The binder covers a surface of its target, a cupin type-2 domain-containing protein, where hydrophobic side chains on strands lie beside loops carrying acidic residues. The binder is a nanobody, and both chains are numbered sequentially, without an antibody numbering scheme. All structures and binding outcomes here are computed, and none has been measured.

Target: MDQNPVERVTLASLDLGDAARFSAVDVRRITIAPSIHPGAHWHDGPVFGVVESGSVHFRVGDQDEVILRSGDTFFEPGNATITRFDATNEGVTFLAWFPHPTGADPELTMGEFPPQDSTTPTAPRAR

Starting binder: EVQLVESGGGLVQAGGSLGLSCSASGLTFSDDTMGWYRQAPGKQREFVARIKSNGNTKYADTVKGRFTISRDNAKNTVYLQMNSLKPEDTAVYYCSSHEHSYFPYWGQGTLVTVSS

## Design 1: position 103

Q: The mutation is F to I at position 103, in the binder's CDR3 loop. F103 rests against target I32, P38, H41, L108 and M110. What is the predicted effect on binding?

A: Decline. It is a large one, and the model cannot place the binder reliably. A shorter, branched side chain probably cannot fill the space the flat ring occupies.

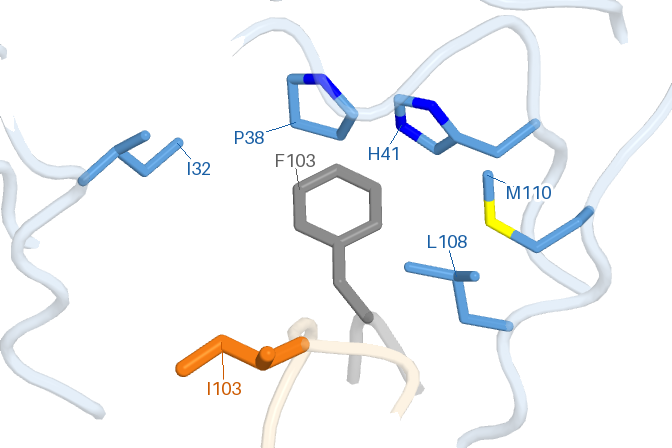
F to I at position 103, overlaid on the earlier pose near target I32, P38, H41, L108 and M110, with the old side chain gray, the new one orange and target residues blue. Throughout, dashed lines are the polar contacts of just the one model drawn; a bond that most other predictions lack is treated as absent in the text.

## Design 2: position 101

Q: Binder S101, in CDR3, hydrogen-bonds to the backbone of target P106. With S to F at position 101, is this a better predicted binder than the starting one?

A: No, it is a poorer one. The binder shifts, the hydrogen bond is gone, and F101 only grazes target R28. The ring seems to fit badly in this version of the loop.

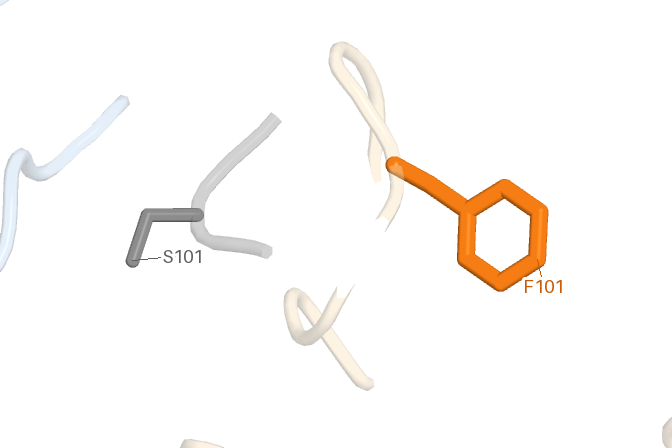
S to F at position 101, with the old binder overlaid on the new pose and no target residue near enough to draw.

## Design 3: positions 99, 100 and 101

Q: This design combines E to P at position 99, H to D at position 100 and S to F at position 101. Binder E99 has no stable target contact, H100's backbone hydrogen-bonds to target R28, and S101 bonds to target P106. Does predicted binding improve?

A: Yes, it improves, and all three mutations carry forward. P99 makes no stable contact either, D100 keeps the backbone bond, and F101 lies against target D105, P106 and E107. Binder K52 also settles against E107. Proline may stiffen the loop and aspartate may suit the positive R28, but this design cannot separate their effects.

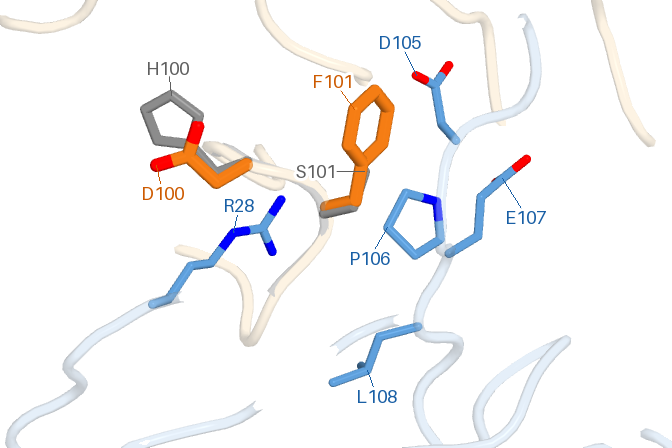
S to F at position 101 and H to D at position 100, near target R28, D105, P106, E107 and L108.

## Design 4: position 100

Q: Binder D100 bonds to target R28 through its backbone. Does D to G at position 100 help or harm predicted binding?

A: It harms it. The backbone bond survives, but binder K52 loses its packing and salt bridge with target E107. Glycine may loosen the loop, and it removes a negative charge near R28.

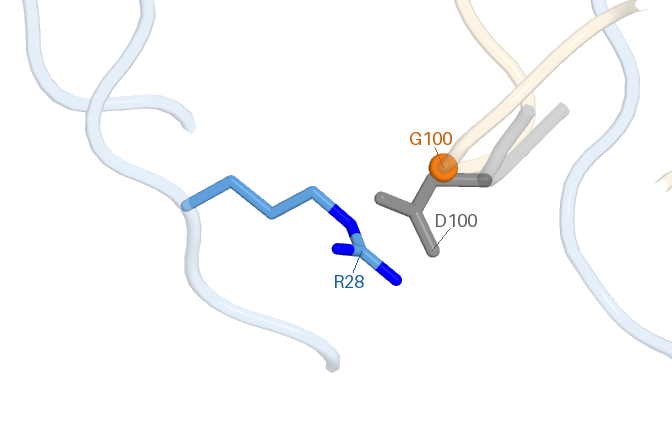
D to G at position 100, beside target R28.

## Design 5: position 101

Q: Binder F101 lies against target D105, P106 and E107. What verdict describes the predicted effect of F to L at position 101?

A: Decline. The drop is large. L101 leaves D105 and reaches target R28 and F98. New contacts form with target T31 and E112, but binder D100 loses its bond to R28 and binder K52 lets go of E107. Leucine may pull the loop out of position.

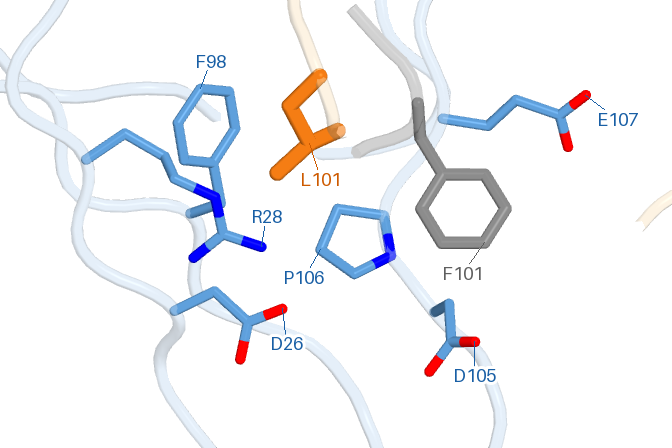
F to L at position 101, near target R28, F98, D105, P106 and E107.

## Design 6: position 103

Q: In the best design so far, binder F103 touches target P38, H41, L108 and M110. Does F to I at position 103 make a better predicted binder in this setting?

A: No, a far poorer one, again without a reliable pose. The need for the ring appears to hold in both versions of the loop.

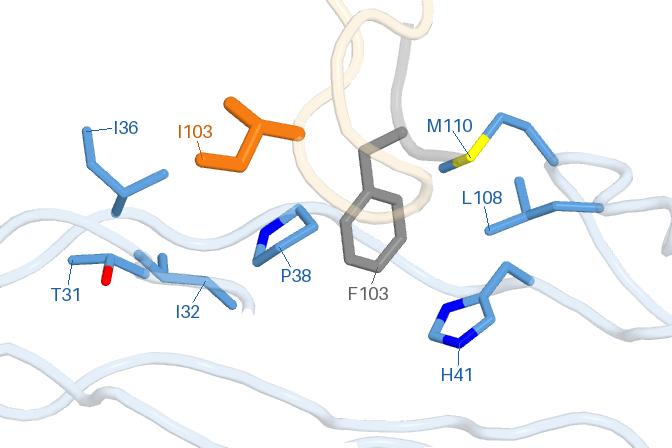
F to I at position 103, near target I32, P38, H41, L108 and M110.

## Design 7: position 50

Q: Binder R50, in CDR2, forms a salt bridge with target E107. Could you tell me whether R to K at position 50 improves predicted binding?

A: No, it declines sharply. K50 still makes the salt bridge, so the contacts do not explain the loss. Arginine's longer reach and broad charged tip may matter beyond charge alone.

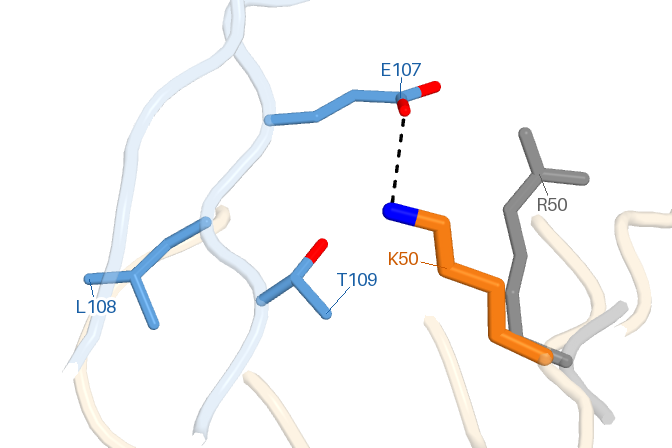
R to K at position 50, near target E107, L108 and T109.

## Design 8: position 101

Q: F to S at position 101 replaces the binder's ring against target D105, P106 and E107. Plainly, is that expected to help or harm binding?

A: Neither, really, and F101 stays. S101 only brushes the target, and binder K52 loses its contacts with E107 at no clear cost. This suggests that design 3 owes its gain to position 99, position 100 or both.

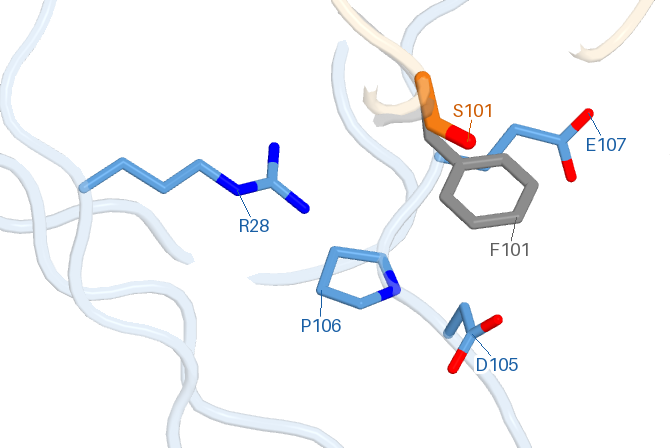
F to S at position 101, near target R28, D105, P106 and E107.

## Design 9: positions 58, 101 and 104

Q: The mutations are K to S at position 58, F to L at position 101 and P to F at position 104. Binder K58, in CDR2, grazes target W42, F101 meets target D105 to E107, and P104 rests on target M110. What is the predicted consequence?

A: Decline. It is steep, and the binder shifts. On the target, S58 hydrogen-bonds to E107, L101 meets F98 and L108, and F104 meets L108 and M110. Binder R50 gains contacts, but D100 loses target R28, and F103 loses target P38 and H41. L101 fares badly alone, so the other two mutations cannot be judged.

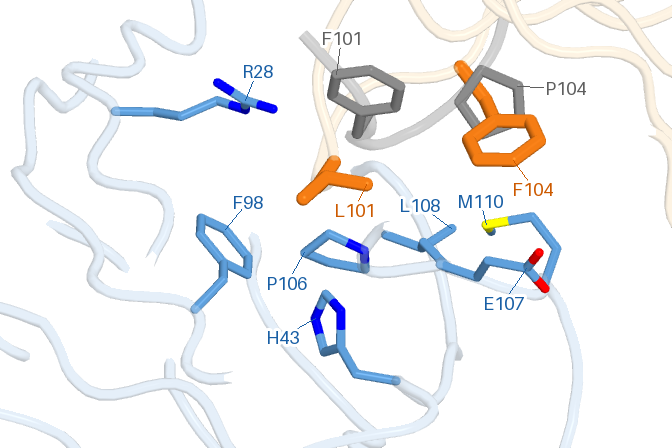
F to L at position 101 and P to F at position 104, with the old binder overlaid on the new pose near target F98, E107, L108 and M110.

## Design 10: position 102

Q: Binder Y102, in CDR3, sits against target I30, H43, F98 and L108. Does Y to H at position 102 give a better predicted binder than the best design so far?

A: No, a much poorer one. H102 keeps only I30 and L108, and binder D100 loses its bond to target R28. The smaller, more polar ring probably covers this largely hydrophobic patch less well.

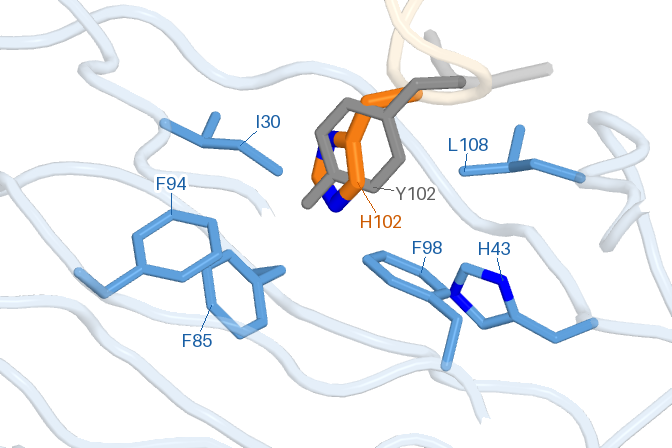
Y to H at position 102, near target I30, H43, F98 and L108.

## Design 11: positions 50, 58 and 102

Q: This design has R to T at position 50, K to L at position 58 and Y to W at position 102. Binder R50 pairs with target E107, K58 grazes target W42, and Y102 covers the patch around target I30. Does predicted binding improve?

A: No, it declines greatly, and no dependable pose emerges. Losing the R50 salt bridge is a plausible cause, though no mutation is isolated here.

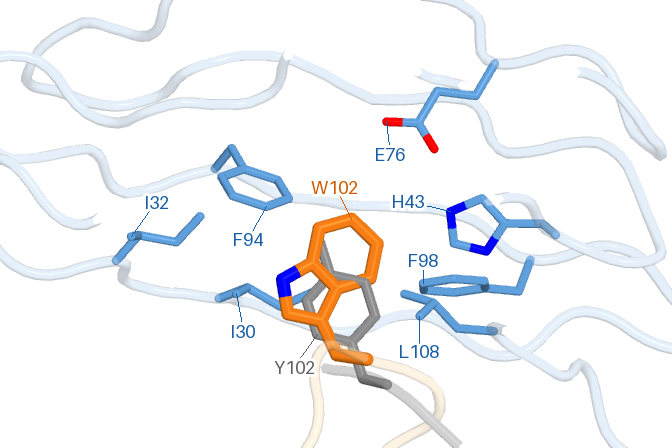
Y to W at position 102, near target I30, H43, F94, F98 and L108.

## Design 12: position 98

Q: Binder H98, in CDR3, lightly touches target L108. Does H to K at position 98 help or harm predicted binding?

A: It harms it greatly. K98 lies against L108 and hydrogen-bonds to its backbone, but binder D100 loses target R28 and binder Y102 loses target H43. The new contact may come at the expense of the loop's overall fit.

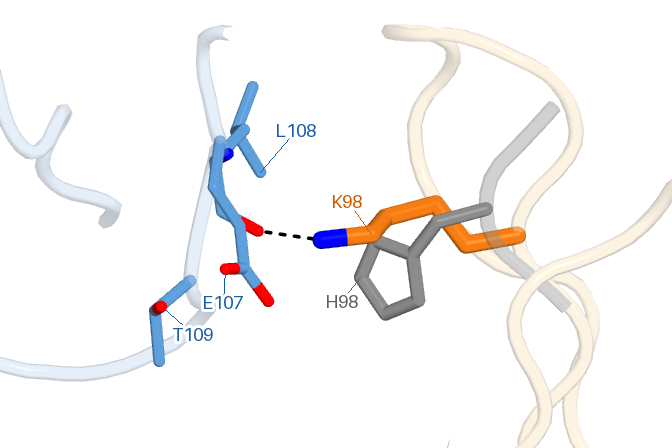
H to K at position 98, near target E107, L108 and T109.

## Design 13: position 101

Q: Binder F101 rests on target D105, P106 and E107. What is predicted for F to N at position 101?

A: Improvement. N101 carries forward. It only skims those residues and target L108, so contacts do not explain the gain. A modest polar side chain may suit this acidic edge, although serine brings no such benefit.

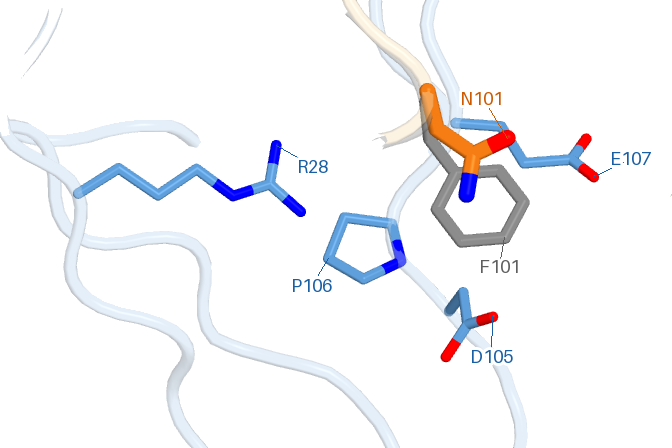
F to N at position 101, near target R28, D105, P106 and E107.

## Design 14: positions 52, 98 and 102

Q: The mutations are K to F at position 52, H to Y at position 98 and Y to W at position 102. Binder K52, in CDR2, forms a salt bridge with target E107, H98 brushes target L108, and Y102 meets target I30, H43, F98 and L108. Is this a better predicted binder?

A: No, it is far poorer. On the target, F52 rests on E107 without a charge to pair with it, Y98 presses on L108, and W102 adds F94. Binder F103 loses target I32. The added bulk may crowd the interface, but no single mutation can be blamed.

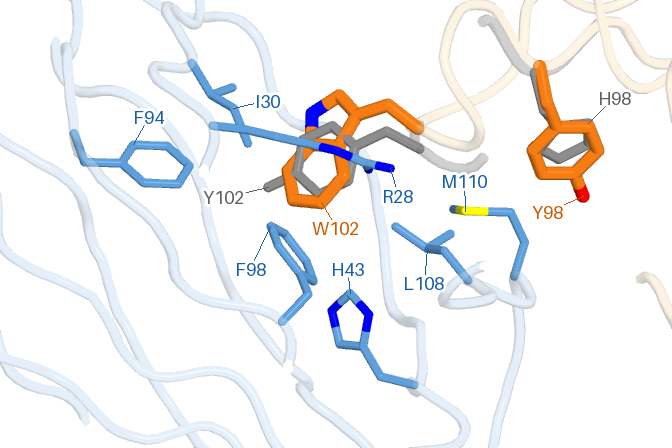
Y to W at position 102 and H to Y at position 98, near target I30, H43, F94, F98 and L108.

## Design 15: position 50

Q: Binder R50 pairs with target E107. Compared with the best design so far, does R to L at position 50 improve predicted binding?

A: No, it falls a long way. L50 hardly reaches E107 and cannot form a salt bridge. Together with the lysine result, this suggests that both arginine's charge and its shape matter.

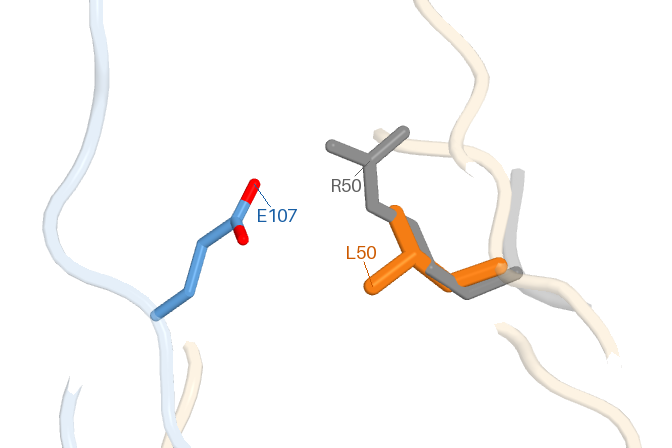
R to L at position 50, beside target E107.

## Design 16: position 103

Q: Binder F103 nestles among target I32, P38, H41, L108 and M110. Is F to Y at position 103 predicted to help or harm binding?

A: It harms it badly. Y103 gains a hydrogen bond to H41 but loses I32 and M110. Making room for the hydroxyl probably moves the ring off its hydrophobic partners.

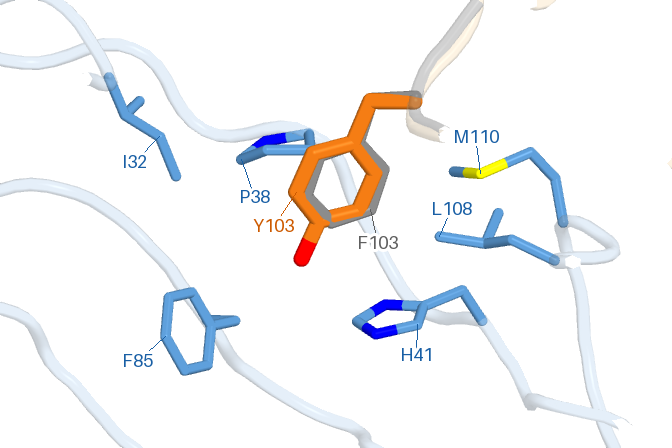
F to Y at position 103, near target I32, P38, H41, L108 and M110.

## What the predictions favor

Design 13 is the best overall, carrying P99, D100 and N101. Its interface is modelled with confidence, and its predicted binding is far better than the starting binder's.

Final binder: EVQLVESGGGLVQAGGSLGLSCSASGLTFSDDTMGWYRQAPGKQREFVARIKSNGNTKYADTVKGRFTISRDNAKNTVYLQMNSLKPEDTAVYYCSSHPDNYFPYWGQGTLVTVSS

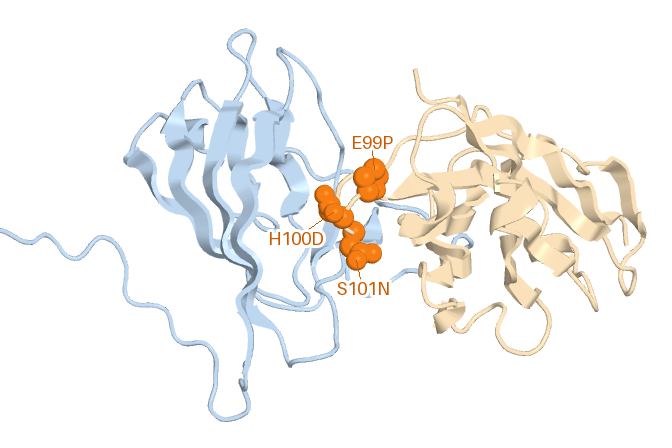
The final complex, with the target pale blue, the binder pale orange and side chains that differ from the start as orange spheres.

The predictions favor two aromatic anchors on the binder: phenylalanine at 103, among target I32, P38, H41, L108 and M110, and tyrosine at 102, against target I30, H43, F98 and L108. Target E107 is best met by arginine at binder position 50, with K52 adding a second salt bridge. Binder Y37, P104 and W106 surround target M110, and F47 rests on target T109, though none of these is tested alone.

Beside the anchors, the predictions favor binder P99 and D100 together, with the backbone bond to target R28 intact, and asparagine at 101. They disfavor lysine at 98, glycine at 100, leucine at 101 and every replacement tried at 50, 102 and 103, even those that look conservative or add a hydrogen bond.